Interviewer: The surface this nanobody covers combines a stretch of helix with nearby strands and loops, and it is rich in acidic side chains. It belongs to an NAD(P)-binding domain-containing protein from Streptococcus.

The target sequence is: MKIKRLIFISSVGSLNEVTQPFSRIALAAFKKLNPGYIEMHQRLVKVIESSDFDYTIIRPGSLINADKIAYSITHRDEPFKGLFVSRKSVADFVVNIIKSPNSYIQENIGLAE

The starting nanobody is: EVQLVESGGGLVQAGGSLRLSCAASGFTFPIKKTYWYRQAPGKEREWVAAITSRGITSYADSVKGRFTISRDNSKNTVYLQMNSLKPEDTAVYYCNVLTVSDDGTVTSYWGQGTQVTVSS

Predicted starting complex, target first:
Amino acid sequence: MKIKRLIFISSVGSLNEVTQPFSRIALAAFKKLNPGYIEMHQRLVKVIESSDFDYTIIRPGSLINADKIAYSITHRDEPFKGLFVSRKSVADFVVNIIKSPNSYIQENIGLAE
Amino acid sequence: EVQLVESGGGLVQAGGSLRLSCAASGFTFPIKKTYWYRQAPGKEREWVAAITSRGITSYADSVKGRFTISRDNSKNTVYLQMNSLKPEDTAVYYCNVLTVSDDGTVTSYWGQGTQVTVSS
């Protein structure tokens, strides 16, 4: 099998997965300040998920610059958990996928603490 | 017309086993991936396991080594073998399938759920 491995960093909110009231307010504010950003990710996610690639889509929460590596994972059809995630945490998750390439095949993963 | 029917739930003692089934019918596009989710009382739905159309399996950490997902294509049925059950496994278990149509539309379908109760 010669299927190409794809890791794509998307955004929280691209699956209508934000259900907590405070988080919905924060997402609405983000959309107002960044018109079209979530919609662009929704279109890209559709293209990727319709493919036969061995993809992993990562939907990080609000990125922060912190040394802490800490996060929880939510799957495609779970409510998104958390609000913030460090850039180091996202990098750590990507490295873990590279080390275990059969992990998270055709998964769309929310990542936050 | 599209149907997902879970079965095999019930009451079982801690340490026991159950096998859940998810029978699929009425789909016009191939099923790309099948998931098991569960929802315990007062908690949000959580992912348990998944199997791709190519047979690649994955599991939540809380169930690894105890649960096994498998597929029988001749019956359009996905199974979840649950061994070494614990009271914290008590939940309604849902199957969920992901399909992709010819125009690239991704659609998620849910069953009605089957109750699993593990007594101590």

How do they meet?

Designer: Every structure and binding effect here is computed, not measured. Numbering each chain sequentially, without an antibody scheme, the binder's Lys33 and Arg54 form salt bridges with the target's Glu107 and Asp54. Its Ile56, Val100 and Val106 rest against target Ile105, Ser50 and Glu49, while several binder residues gather around target Asp77. Each mutant is built on the incumbent, the best design so far, and compared with it.

Interviewer: Does R54K+D103T make it a weaker binder?

Designer: Yes, it is predicted to be weaker. Binder Arg54 pairs with target Asp54 and leans on Ile3, while binder Asp103 only grazes target Lys46. The mutant has no reliable placement, and neither edit can be blamed individually.

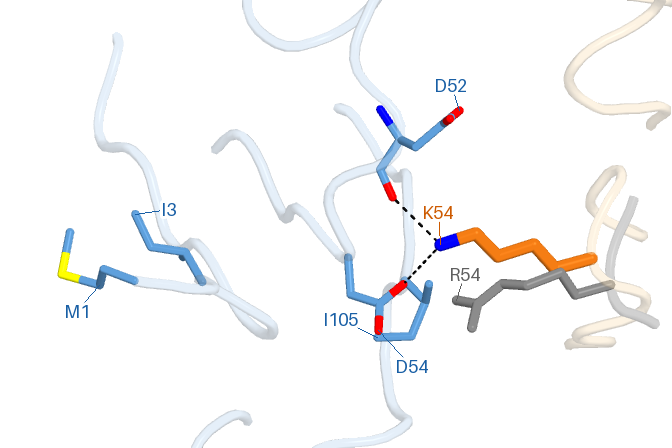
R54K near target Ile3, Asp52 and Asp54, with the old side chain gray, the new one orange and target residues blue. These views use one predicted model apiece and draw its polar contacts as dashes; some don't hold up in repeat predictions, and the text doesn't count them.

Interviewer: How does S53K rank against the incumbent?

Designer: Above it in the predictions, so it is carried forward. Ser53 in the binder's CDR2 has no lasting contact, whereas lysine forms a salt bridge with target Asp52. Its length and positive charge probably put an idle position to use.

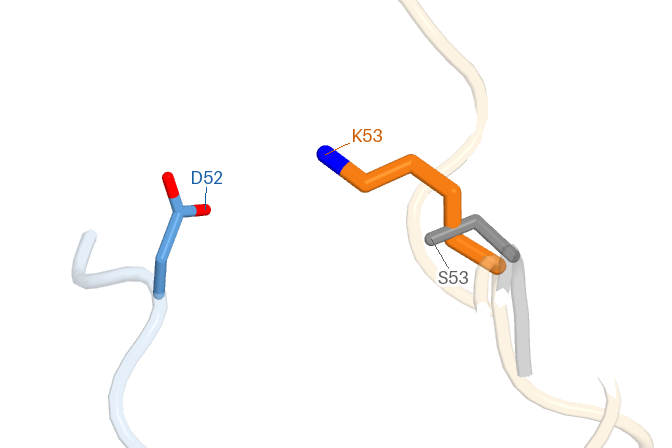
S53K beside target Asp52.

Interviewer: How would you evaluate S108Y?

Designer: It is predicted to underperform badly. Ser108 in the binder's CDR3 hydrogen-bonds to target Asp77, and with tyrosine the complex becomes uncertain. A rigid aromatic ring may fit poorly there.

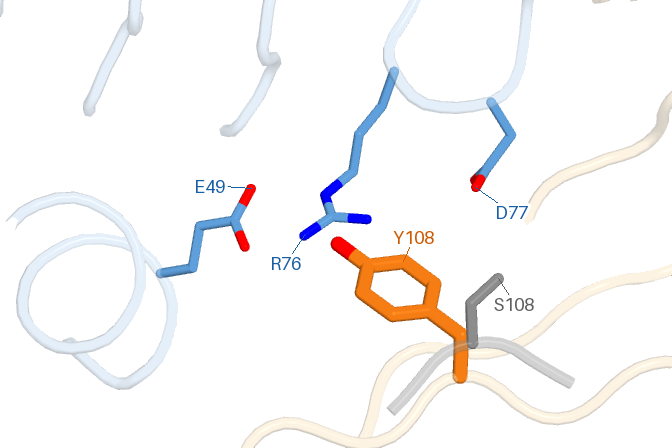
S108Y near target Glu49, Arg76 and Asp77.

Interviewer: What would you expect from S58T+N96Q?

Designer: Expect weaker binding. Binder Gln96 turns a marginal contact with target Asp77 into a hydrogen bond, but binder Tyr37 and Trp110 lose their hold on that aspartate. Binder Thr58 also lacks the serine's hydrogen bond to target Glu107. The losses apparently outweigh the gains, though the edits cannot be separated.

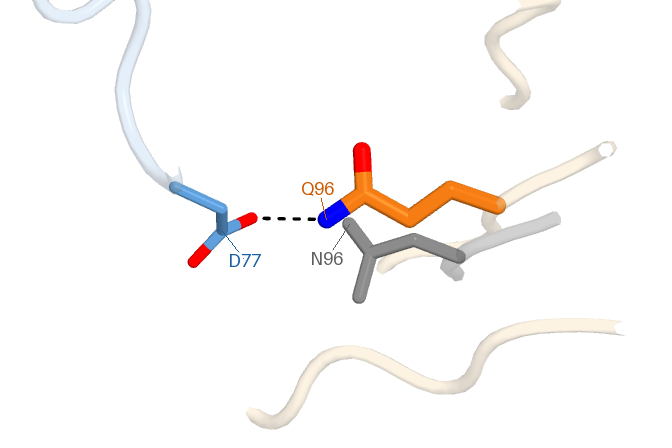
N96Q beside target Asp77.

Interviewer: Is binding impaired by N96P+G104K?

Designer: No, predicted binding is preserved. In the binder's CDR3, Pro96 gives up a faint contact with target Asp77, Lys104 settles against target Ser50, and Ser108 gains a hydrogen bond to target Arg76. With no net advantage, the incumbent stays.

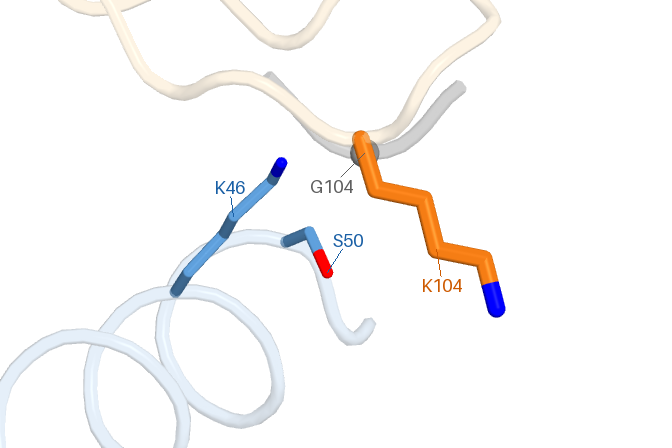
G104K near target Lys46 and Ser50.

Interviewer: I wonder whether V106E weakens binding.

Designer: Yes, severely, according to the prediction. Binder Val106 lies against target Glu49, and the mutant finds no convincing position. Bringing two negative charges together is a plausible cause.

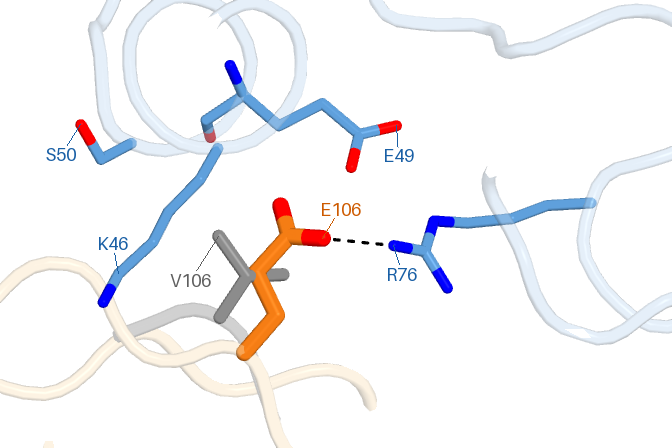
V106E among target Lys46, Glu49, Ser50 and Arg76.

Interviewer: Where does V106I rank?

Designer: Level with the incumbent in predicted binding, so valine stays. Isoleucine keeps the contact with target Glu49 and also reaches Arg76. Another branched hydrocarbon seems acceptable, but the extra reach brings no clear benefit.

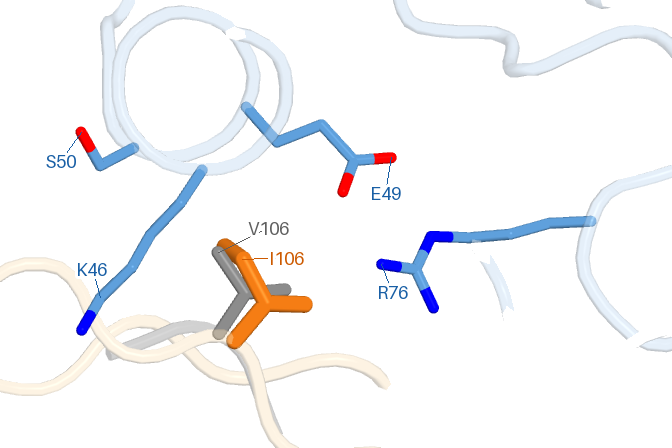
V106I near target Glu49 and Arg76.

Interviewer: What is your assessment of K33R+R54K?

Designer: It is predicted to fall short of the incumbent. Lys33 in the binder's CDR1 pairs with target Glu107 and hydrogen-bonds to the backbone of Ile105 and Gln106. Arginine abandons those bonds, contacting Tyr55 and Gln106 instead. Binder Lys54 keeps the bridge to target Asp54, so I suspect position 33, although the other edit may contribute.

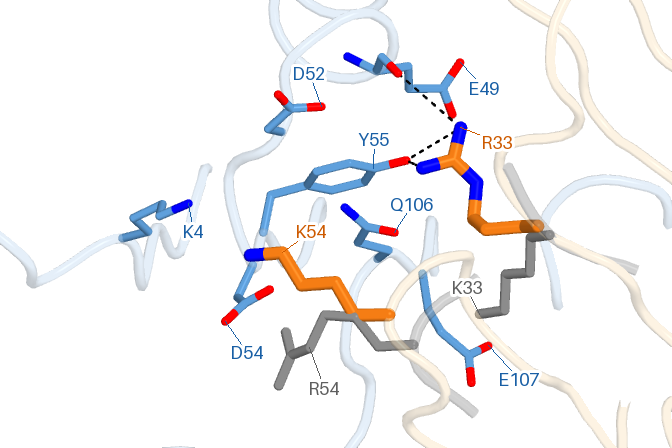
K33R+R54K with target Asp54, Tyr55, Gln106 and Glu107.

Interviewer: What should happen with K33Y?

Designer: Expect much weaker binding, with no dependable model of the complex. Tyrosine lacks lysine's charged amino group, which probably holds target Glu107 and the neighboring backbone at the same time.

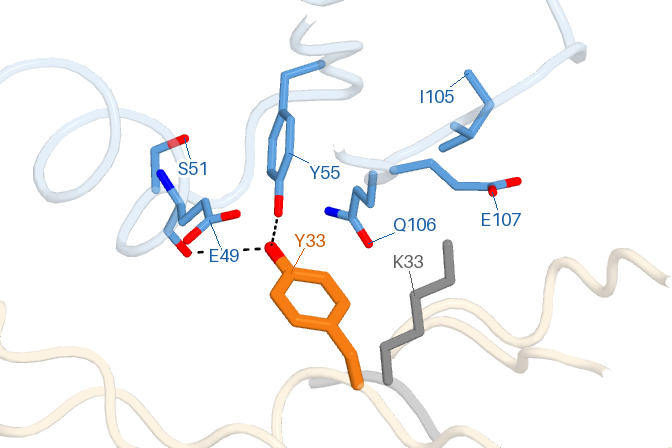
K33Y near target Ile105, Gln106 and Glu107.

Interviewer: Does T57I+L98K impair binding?

Designer: Not at all; predicted binding improves, and both edits join the incumbent. Binder Ile57 brushes target Asn102, where threonine made no regular contact. Binder Lys98 gives up leucine's packing against target Arg76 and only skims Asp77.

Elsewhere, binder Tyr35 gains a hydrogen bond to target Glu107, and binder Ile56 and Val100 gain contacts with target Asn102 and Glu49, while binder Lys32 and Lys33 lose some bonds. The benefit may come from this resettling, and neither edit can claim it alone.

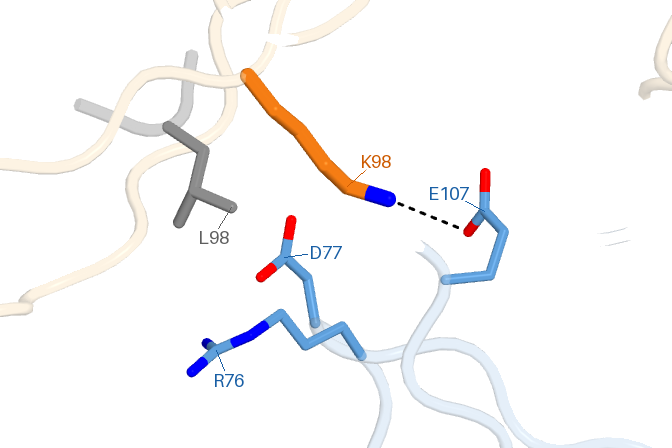
L98K near target Arg76, Asp77 and Glu107.

Interviewer: Might I56T make this a weaker binder?

Designer: Yes, that is the prediction. Binder Ile56 sits against target Asn102 and Ile105, whereas threonine retains only Asn102. The smaller, more polar side chain probably sacrifices useful hydrophobic contact.

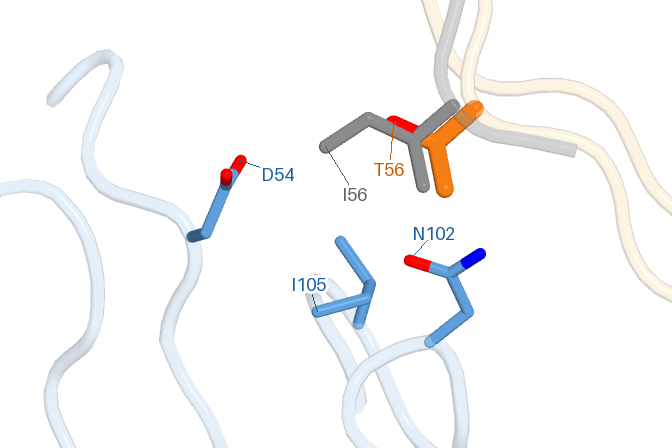
I56T near target Asn102 and Ile105.

Interviewer: How should Y35K be ranked?

Designer: Below the incumbent, as modelled. Binder Tyr35 both lies against target Glu107 and hydrogen-bonds to it. Lysine substitutes a salt bridge, and binder Lys32 loses its bond to the backbone of target Ser51. Even with new bonds elsewhere, charge seems not to replace the ring's fit.

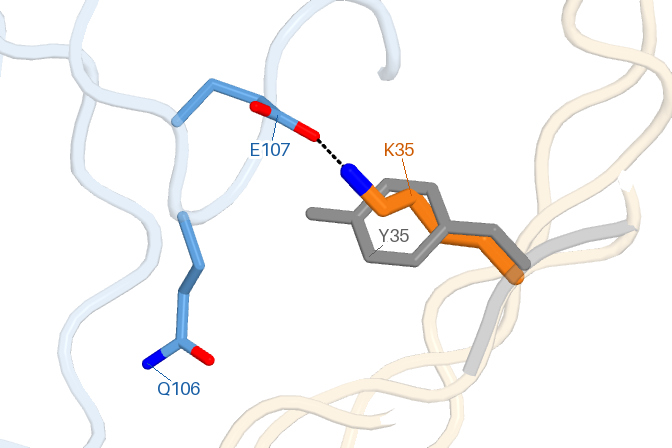
Y35K beside target Gln106 and Glu107.

Interviewer: How do you judge I56L+V100H?

Designer: It is predicted to do far worse, with no settled binding position. Binder Ile56 covers target Asn102 and Ile105, and binder Val100 covers target Glu49 and Ser50. Both patches may be sensitive to shape, but either edit could be responsible.

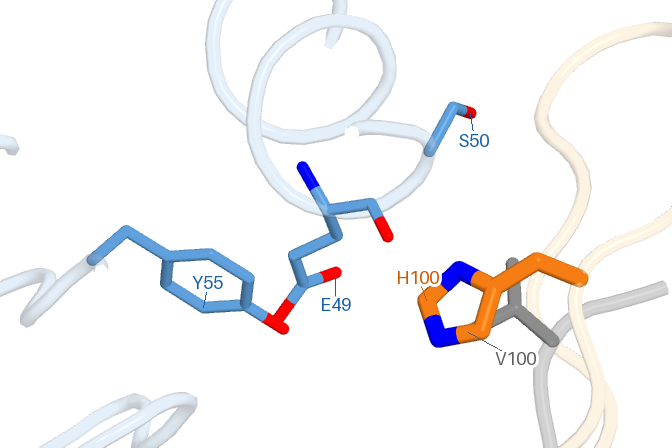
V100H near target Glu49, Ser50 and Tyr55.

Interviewer: What do you expect of D103Y?

Designer: Expect roughly unchanged binding, so it is not adopted. At this CDR3 position, aspartate and tyrosine alike only graze target Lys46, suggesting that the side chain matters little.

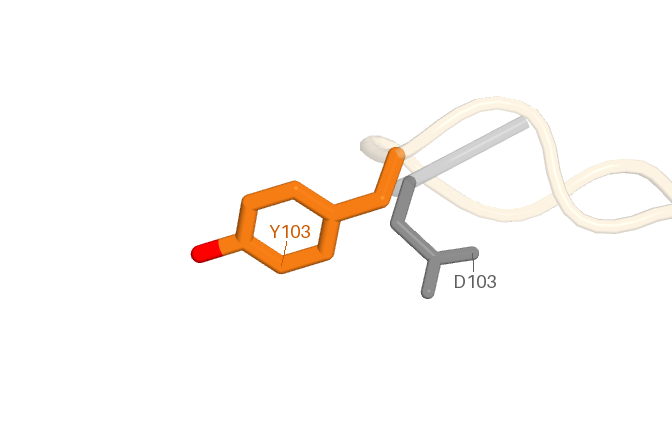
D103Y, with no target residue close enough to be drawn.

Interviewer: Is binding impaired by R54F+G104D?

Designer: Yes, heavily in the prediction, and the placement becomes unreliable. Phenylalanine cannot make binder Arg54's salt bridge with target Asp54. Aspartate adds negative charge where binder Gly104 skirts target Lys46 and Ser50, on a generally acidic surface. Either could hurt.

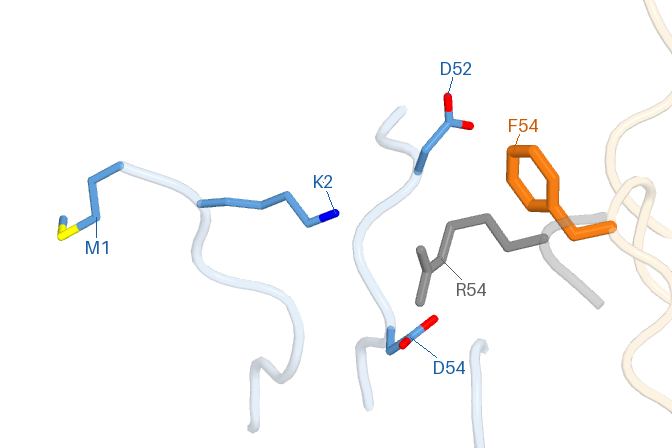
R54F near target Asp52 and Asp54.

Interviewer: Could you tell me whether S58K weakens binding?

Designer: Yes, by a wide predicted margin. Binder Ser58 now lightly touches target Asn102, and the mutant cannot be placed with confidence. There may be little room for a larger side chain, but the contacts do not establish that.

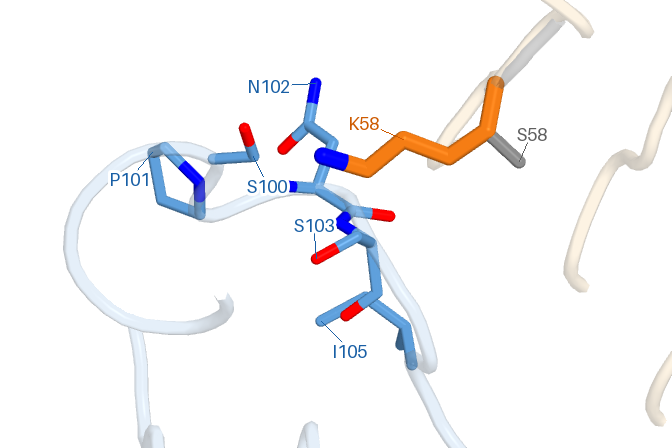
S58K laid onto the earlier design's pose, near target Pro101, Asn102 and Ile105.

Interviewer: How does V106E rank on the present incumbent?

Designer: Far below it in predicted binding. Binder Val106 touches target Glu49 and Arg76. Glutamate forms a salt bridge with Arg76 but sits close to the like-charged Glu49, and binder Val100 loses its contact with Glu49. Repulsion probably outweighs the new pairing.

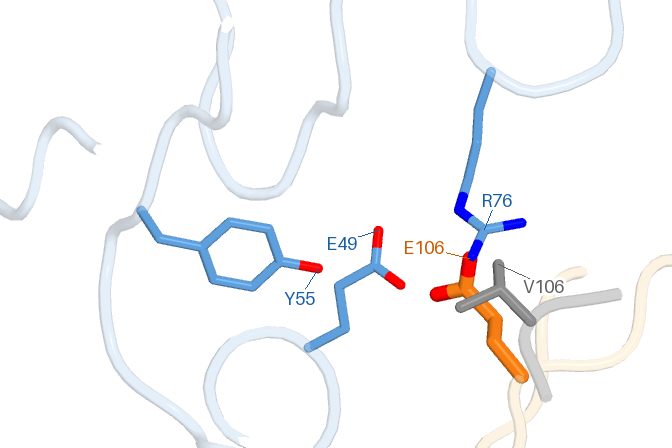
V106E near target Glu49, Tyr55 and Arg76.

Interviewer: How would you evaluate S108R?

Designer: It is predicted to outperform the incumbent, and replaces it. Binder Ser108 by now only brushes target Asp77, as does arginine, so local contacts do not explain the gain. Elsewhere, binder Lys53 firms up its contact and salt bridge with target Asp52, and binder Lys32 shifts its backbone partner from target Ser51 to Ser50. A flexible positive side chain may suit the acidic surroundings.

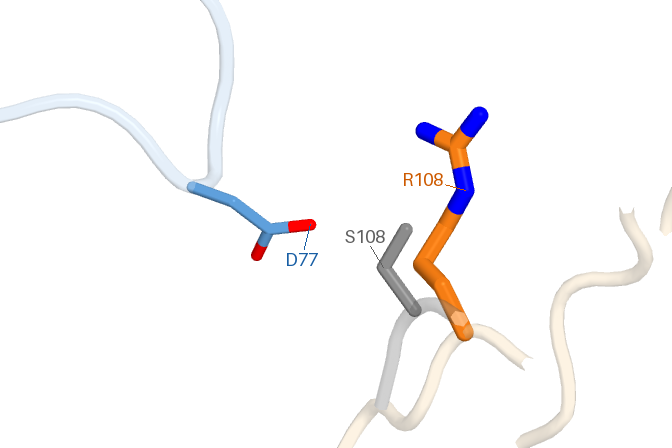
S108R near target Asp77.

Interviewer: What would you expect with V106P?

Designer: Expect weaker binding. Proline still meets target Glu49 and Arg76, but binder Val100 loses contact with Glu49 and binder Arg54 with target Asp52. Its constrained backbone may reshape CDR3 and shift the fit.

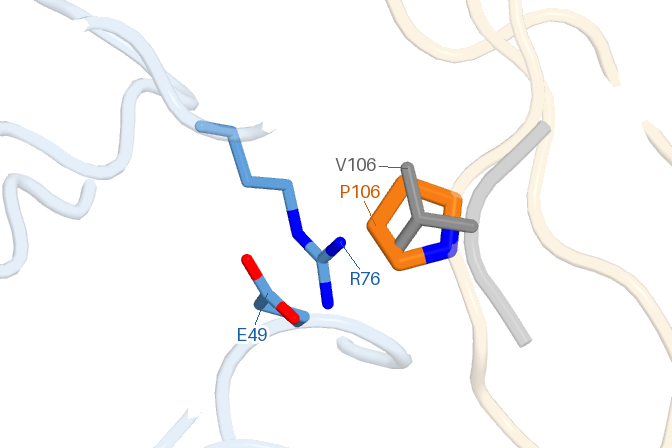
V106P beside target Glu49 and Arg76.

Interviewer: Which design comes out best overall?

Designer: The one carrying S53K+T57I+L98K+S108R. It is predicted to bind far better than the starting nanobody, with a confidently modelled interface.

Its sequence is: EVQLVESGGGLVQAGGSLRLSCAASGFTFPIKKTYWYRQAPGKEREWVAAITKRGIISYADSVKGRFTISRDNSKNTVYLQMNSLKPEDTAVYYCNVKTVSDDGTVTRYWGQGTQVTVSS

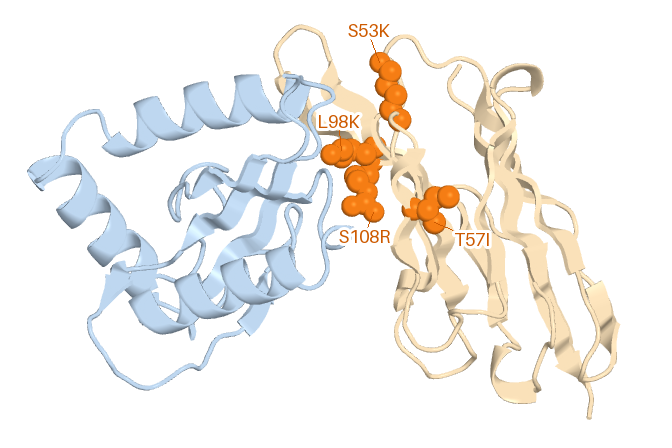
The whole final complex, with the target pale blue, the binder pale orange and side chains that differ from the start as orange spheres.

Interviewer: So what does this target want from a binder?

Designer: The predictions favor well-placed positive charges facing its acidic residues. Binder Lys32 and Lys53 pair with target Asp52, binder Arg54 with target Asp54, and binder Lys33 with target Glu107, which also meets the binder's Tyr35. In the final model, binder Lys98 hydrogen-bonds to target Tyr55 and Gln106, and binder Ile57 bonds through its backbone to target Asn102. Arginine is favored at binder position 108 despite having no firm partner.

They also favor branched hydrophobic side chains on the binder: Ile56 against target Asn102 and Ile105, Val100 against Glu49 and Ser50, and valine or isoleucine at 106 against Glu49 and Arg76. Binder position 103 appears tolerant.

On the binder, they argue against glutamate or proline at 106, tyrosine at 33 or 108, and threonine at 56. Positive charge is not welcome everywhere either: lysine at 35 or 58 lowers predicted binding, so each charge needs a position that suits its shape.